The surface that this nanobody covers on its target, the putative lipoprotein FIG002577 from Parvibaculaceae, is a patch of strands and loops where aromatic rings, prolines and aliphatic side chains lie beside positively charged arginines and lysines. The structures and effects on binding described here are a prediction model's presumably reasonable guesses, and none has been measured.

Target sequence: MSENRHYEDAEAASGLELRLEEFFDGSLDAQGEFRDPFGRVRRTFHAHVTGKREGDTIRIHEKFHYHDGEIDEREWVIRAHGDGRYTGEATDVVGVAEGKVEGPRLRWSYPIDLPIGGRAWRLNFDDEFELCEPDALVNTASVKKFGLPFGTVRQTISRRTSSSS

Starting nanobody: QVQLVESGGGLVQAGGSLRLSCAASGIIYRIDIMGWYRQAPGKERELVAGIEIYGSGTYYADSVKGRFTISRDNAKNTVYLQMNSLKPEDTAVYYCAALDKYRYFLLYWGQGTQVTVSS

Co-folded model of the target and the binder:
Amino acid sequence: MSENRHYEDAEAASGLELRLEEFFDGSLDAQGEFRDPFGRVRRTFHAHVTGKREGDTIRIHEKFHYHDGEIDEREWVIRAHGDGRYTGEATDVVGVAEGKVEGPRLRWSYPIDLPIGGRAWRLNFDDEFELCEPDALVNTASVKKFGLPFGTVRQTISRRTSSSS
Amino acid sequence: QVQLVESGGGLVQAGGSLRLSCAASGIIYRIDIMGWYRQAPGKERELVAGIEIYGSGTYYADSVKGRFTISRDNAKNTVYLQMNSLKPEDTAVYYCAALDKYRYFLLYWGQGTQVTVSS
């Protein structure tokens, strides 16, 4: 993936502010892909995401469906600290993820234990979230081991405006 | 194991050219795609270019498209990076990288070769 450091200027003028506890509250859908270190798509996925806000905490359940039939689940507990700082925990995240929202954007990094090929790998995820519309978020993650590239994830996460529930 | 040895780095003035080589040895049948990453001081490694060893695909970072060309010589287990119209921002250590055919997240790395582009 070519890294385009100019992408932030397009959204900074919009006035959008990302608040995780608001954006993820309710039902959402995600569609995305995983690319190897040379940018080739290796997996695609969709996910059903359900968040439930309680005060300054949002609990997020993600259910991933990969194109090869694998299903995976993750739960996050994320706390808003009121100054744009967030902390988050999940069962496969090592320790506590920390980040700060600046306008439409959040960057945060965390170690995570992922099963790949029947073997557990301790990897570092450098996540970036960018609110592109009030109900749509783009997530790009760089996956690394010991600071070296391992692949990337890109997904679009959309709030469901749904009446079906 | 796969070993990767880079050569061809050096000092060049802006607008000039360099050609990097990366020779692979060891269990080379494990290599799916080879190419180049680079790392400038204080920055993370970034993809520059890649070429499939047994296929036809080539891949380039947007910042080098039109200026850099990757090629291969499978008889010598070597890939080349022709770098033209070099700019000071191309200054970095250039690392050869190879992706394992069967473990698609496993990269093999070379030791790096310095490219310095003076203005």

Numbering is sequential along each chain, not by an antibody scheme, and residues are the binder's unless marked as the target's. At the start, Ile33, Leu47, Leu99 and Leu107 gather around target Phe38, while Asp32 and Glu52 form salt bridges with target Arg40. Each variant is made from, and compared with, the best design so far, called the incumbent.

## Variant 1: Leu99Trp

Leu99Trp, in CDR3, is predicted to bind much more weakly. Leucine rests against target Asp36, Pro37 and Phe38, whereas the tryptophan variant cannot be placed reliably. The large indole may not fit against this loop.

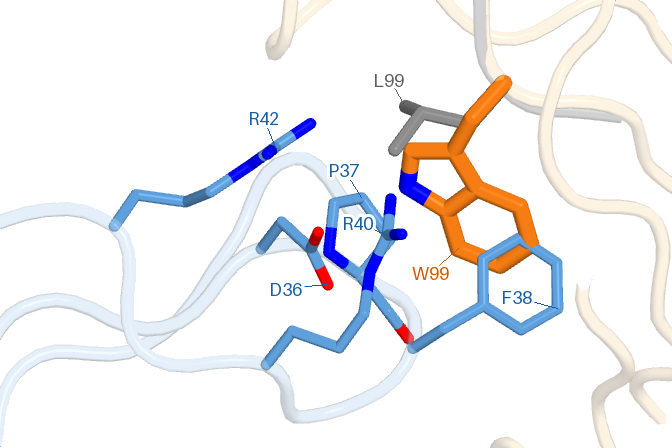
Leu99Trp is overlaid on the incumbent's pose, with the old side chain gray, the new one orange, and target residues including Asp36, Pro37 and Phe38 blue. Each close-up shows one of several predicted models, with close polar atoms joined by dashes; only those that persist from model to model count as bonds in the text.

## Variant 2: Arg103Leu+Phe105Gly

Predicted affinity is higher with Arg103Leu+Phe105Gly, both in CDR3, and this becomes the incumbent. Arg103 had no stable partner, but leucine meets target Ile116. Glycine gives up the ring's packing against target Phe34, Ile116 and Phe150, while Leu106 gains target Trp121. Hydrophobic repacking or less positive charge could explain the gain, though neither mutation can be credited alone.

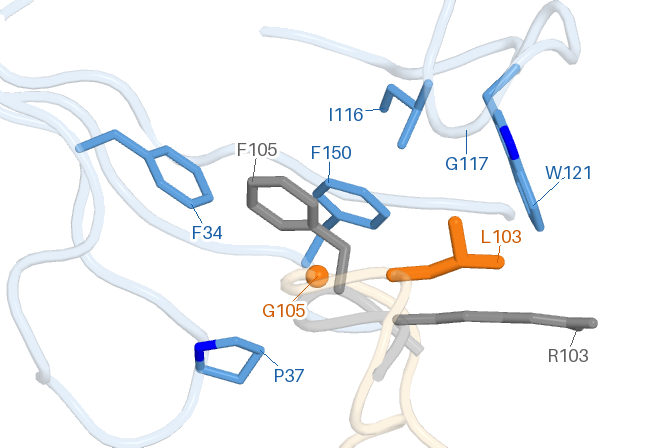
Arg103Leu+Phe105Gly is shown with target Phe34, Ile116, Trp121 and Phe150.

## Variant 3: Asp32Pro+Leu99Arg

Asp32Pro+Leu99Arg is expected to hurt badly. Proline removes the CDR1 carboxylate that pairs with target Arg40 and Arg42, and arginine puts positive charge where leucine lay against the target loop. Either could be responsible, and there is no dependable pose to inspect.

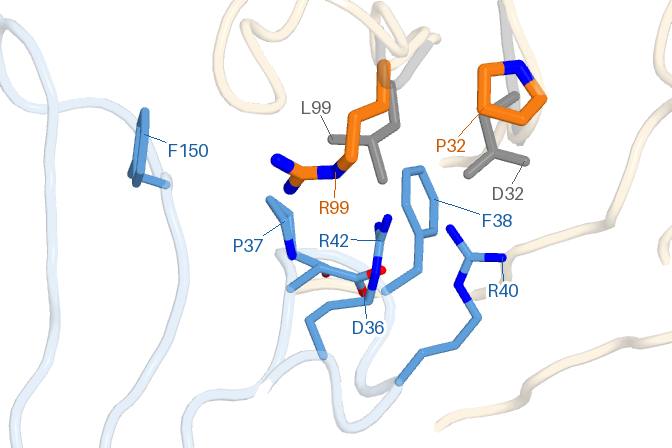
Asp32Pro+Leu99Arg is laid onto the incumbent's pose beside target Phe38, Arg40 and Arg42.

## Variant 4: Gly105Trp

Gly105Trp leaves predicted affinity about the same, so the incumbent stays. Glycine only grazes the target, while tryptophan lies against target Ile116, Trp121 and Phe150. However, Leu103 and Leu106 lose their contacts with the first two, suggesting that one set of hydrophobic contacts replaces another.

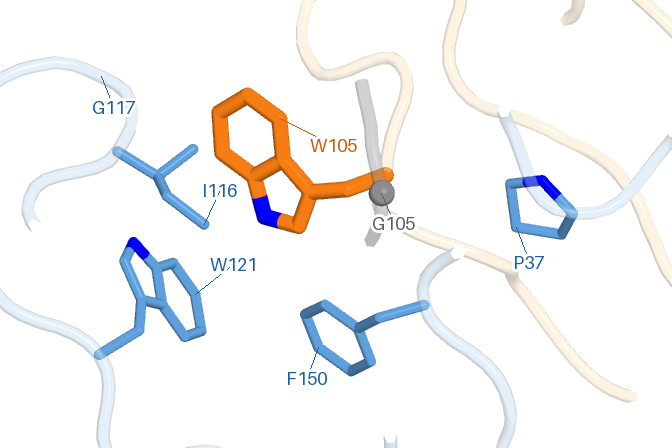
Gly105Trp appears with target Ile116, Trp121 and Phe150.

## Variant 5: Tyr104Lys+Leu107Phe

With Tyr104Lys+Leu107Phe in CDR3, predicted affinity is far lower. In the incumbent, Tyr104 leans on target Phe34 and Arg43, and Leu107 on target Pro37 and Phe38. The variant's placement is uncertain, but lysine might be repelled by the arginine, or phenylalanine might crowd the loop.

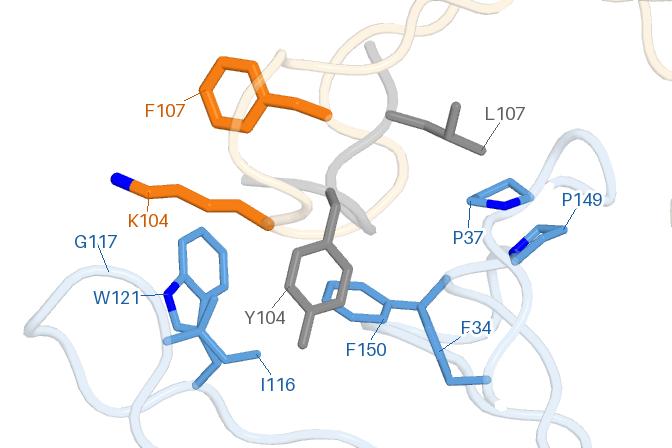
Tyr104Lys+Leu107Phe is superimposed on the incumbent's pose near target Phe34, Pro37 and Phe150.

## Variant 6: Asp32Gly+Leu107Phe

Much weaker binding is predicted for Asp32Gly+Leu107Phe, and no reliable pose emerges. Glycine cannot keep the salt bridges to target Arg40 and Arg42, and a rigid ring again replaces the leucine at target Pro37 and Phe38. Recurring in two setbacks makes Leu107Phe suspect, but each of its companions could be damaging too.

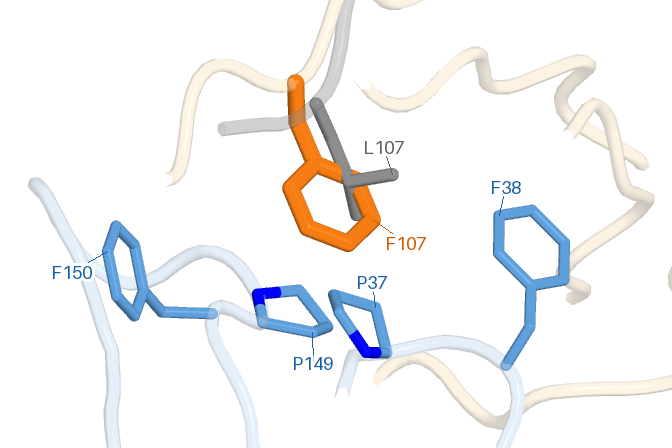
Leu107Phe is set on the incumbent's pose with target Pro37, Phe38, Pro149 and Phe150.

## Variant 7: Ala97Thr+Leu99Phe

The CDR3 pair Ala97Thr+Leu99Phe is expected to hurt greatly. Ala97 just brushes target Phe38, and Leu99 sits against it. Both side chains grow, so crowding is plausible, although the modelled complex is too uncertain to confirm it.

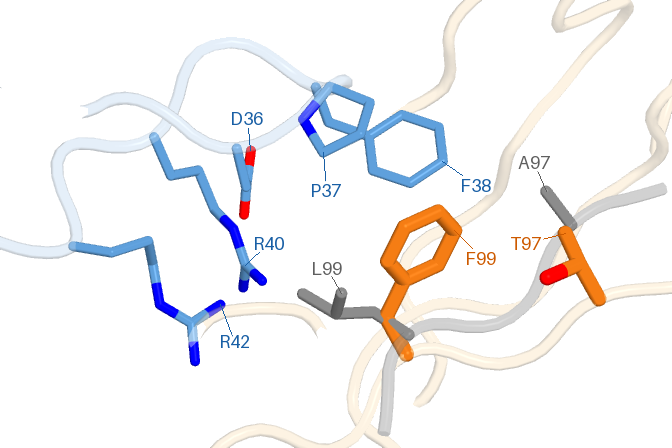
Ala97Thr+Leu99Phe is drawn with target Asp36, Pro37 and Phe38.

## Variant 8: Ala97Gly+Tyr104Phe

Ala97Gly+Tyr104Phe lowers predicted affinity sharply and leaves no trustworthy pose. Only a methyl group near target Phe38 and the hydroxyl of the ring beside target Phe34 and Arg43 are removed. These contacts do not readily explain so large a loss, though glycine might loosen the base of CDR3.

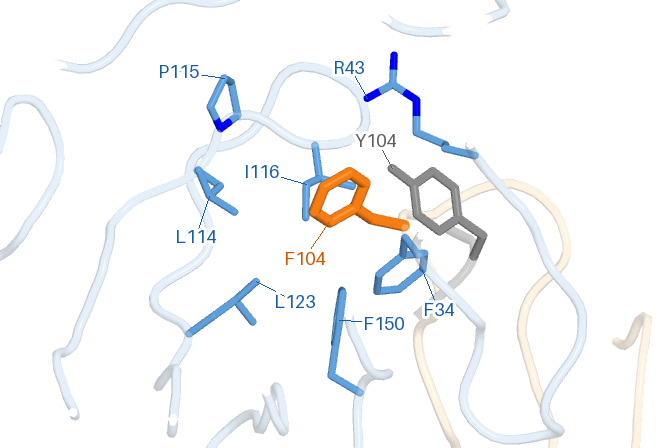
Tyr104Phe is overlaid on the incumbent's pose near target Phe34, Arg43 and Ile116.

## Variant 9: Tyr59Phe+Leu99Arg

The nanobody carrying Tyr59Phe+Leu99Arg is predicted to bind far more weakly, and its position on the target is unresolved. Tyr59 in CDR2 lies against target Arg40, as phenylalanine could in principle. Arginine near that positive charge seems the likelier cause, since every variant replacing Leu99 has fared poorly.

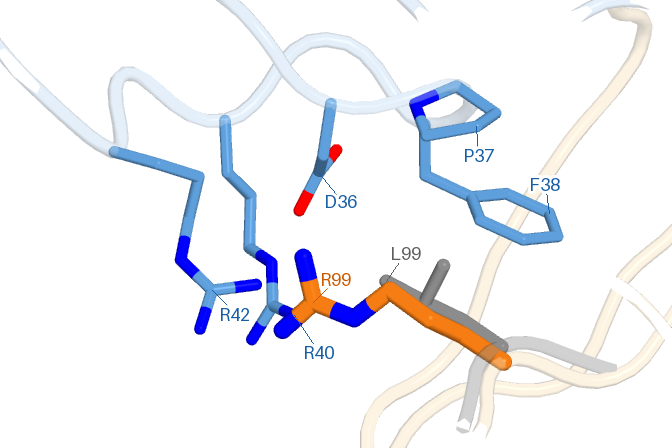
Leu99Arg is placed on the incumbent's pose with target Asp36, Phe38, Arg40 and Arg42.

## Variant 10: Glu52Ala+Leu103Met

Glu52Ala+Leu103Met is expected to make little difference and is not kept. Alanine in CDR2 loses the salt bridge to target Arg40, while methionine retains target Ile116 and adds target Gly117 and Trp121. Either the bridge matters little or the extra packing offsets its loss.

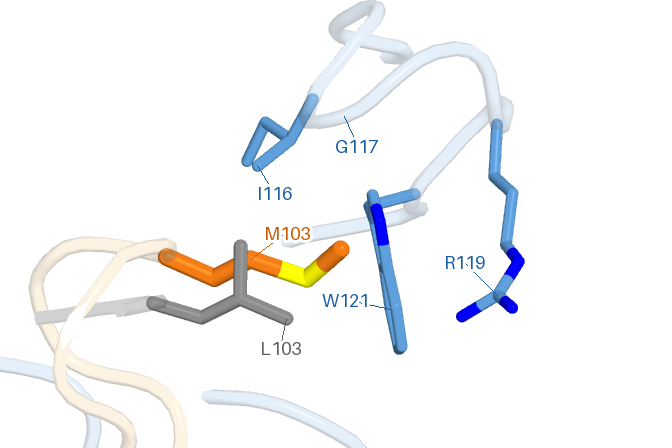
Leu103Met is shown beside target Ile116, Gly117 and Trp121.

## Variant 11: Gly105Arg

Predicted affinity is lower for Gly105Arg. Where glycine made only glancing contact, arginine presses against target Phe34 and Phe150, but it also approaches target Arg43. Because bulky tryptophan is tolerated here, charge repulsion is a likelier explanation than size.

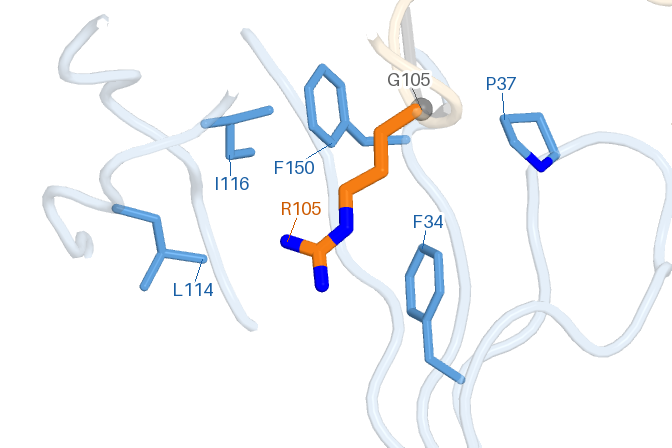
Gly105Arg appears with target Phe34, Ile116 and Phe150.

## Variant 12: Gly105Phe+Leu106Asn

Gly105Phe+Leu106Asn is predicted to bind about as tightly as the incumbent, which stays. The new ring reaches target Ile116, Trp121 and Phe150, but polar Asn106 gives up leucine's contact with target Trp121, and Leu103 leaves target Ile116. Gains and losses appear to cancel.

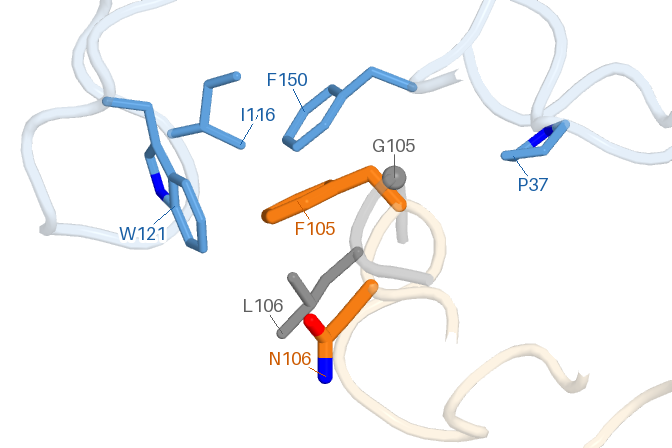
Gly105Phe+Leu106Asn is drawn with target Ile116, Trp121 and Phe150.

## Variant 13: Leu103Asn+Gly105Phe

With Leu103Asn+Gly105Phe, predicted affinity is essentially unchanged, and the incumbent remains. Phe105 covers target Phe34, Ile116 and Phe150, while position 103 lets go of target Ile116 and Leu106 of target Trp121. This patch seems to accept hydrophobic cover from several CDR3 positions.

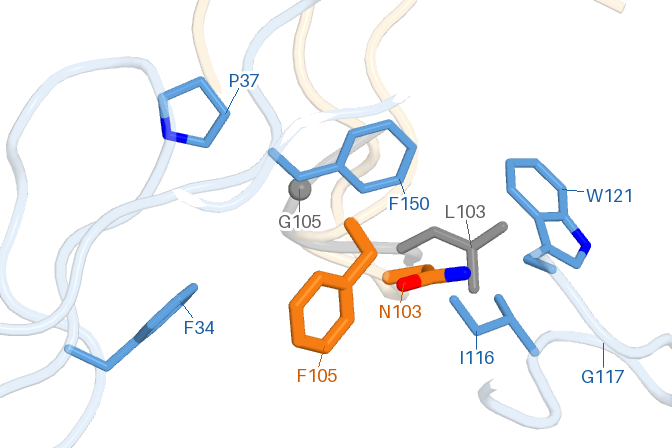
Leu103Asn+Gly105Phe is shown among target Phe34, Ile116, Trp121 and Phe150.

## Variant 14: Gly50Arg

Gly50Arg, in CDR2, is expected neither to help nor to hurt, and is not carried forward. Glycine scarcely reaches target Phe38, whereas arginine lies against it and hydrogen-bonds to its backbone. Tyr37 also gains that residue. In apparent exchange, Glu52 and Tyr59 lose target Arg40, and Leu99 loses target Pro37.

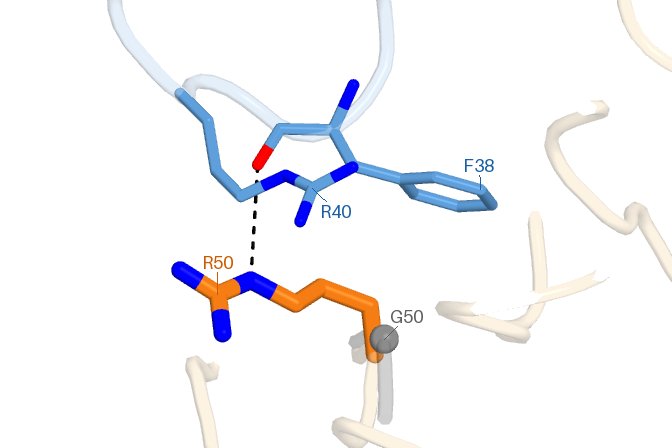
Gly50Arg appears beside target Phe38 and Arg40.

## Variant 15: Lys101Glu

Lys101Glu, in CDR3, is predicted to bind more tightly and becomes the incumbent. Lysine had no lasting contact, and glutamate only grazes target Arg42. Tyr104 gains target Ile116 as Leu103 loses it, and Leu99 slips off target Pro37 and Phe38. These contacts offer no clear explanation, but the charge reversal may suit the target's nearby arginines.

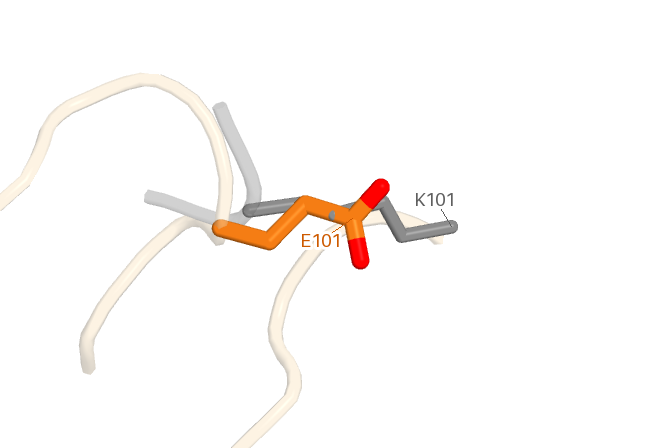
Lys101Glu is shown with no target residue close enough to be drawn.

## The resulting design

The best design overall is variant 15, carrying Lys101Glu+Arg103Leu+Phe105Gly. Its predicted affinity is far higher than that of the start, and its interface is modelled with moderate confidence.

Final nanobody: QVQLVESGGGLVQAGGSLRLSCAASGIIYRIDIMGWYRQAPGKERELVAGIEIYGSGTYYADSVKGRFTISRDNAKNTVYLQMNSLKPEDTAVYYCAALDEYLYGLLYWGQGTQVTVSS

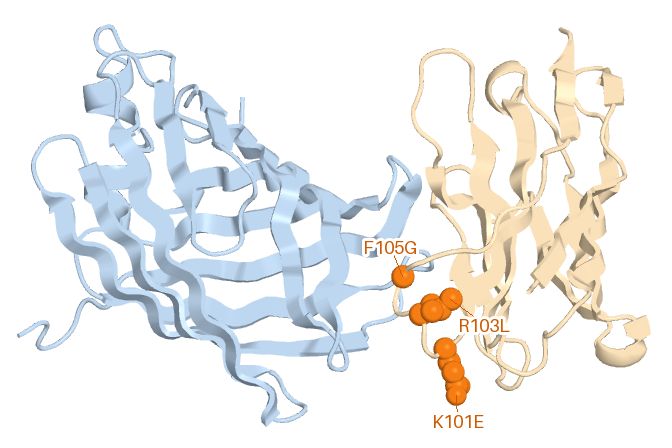
The whole final complex shows the target in pale blue and the binder in pale orange, with side chains that differ from the start as orange spheres.

## What this target wants

The predictions favor aliphatic side chains along the target loop from Asp36 to Phe38, supplied by Ile33, Leu47, Leu99 and Leu107. They also favor acidic residues near the target's arginines: Asp32 bridges to target Arg40, and glutamate is preferred to lysine at 101, although Glu52 may be replaceable.

Target Ile116, Trp121 and Phe150 suit hydrophobic cover, provided in the final design by Tyr104 and Leu106, while position 105 can be glycine or aromatic. The framework contacts are untested: Tyr37, Arg45 and Trp109 together cover target Pro37, Leu148 and Pro149, and Glu44 pairs with target Lys144.

The predictions most directly disfavor tryptophan at 99 and arginine at 105. They also suggest keeping Asp32, Ala97, Tyr104 and Leu107, though that evidence comes only from paired mutations.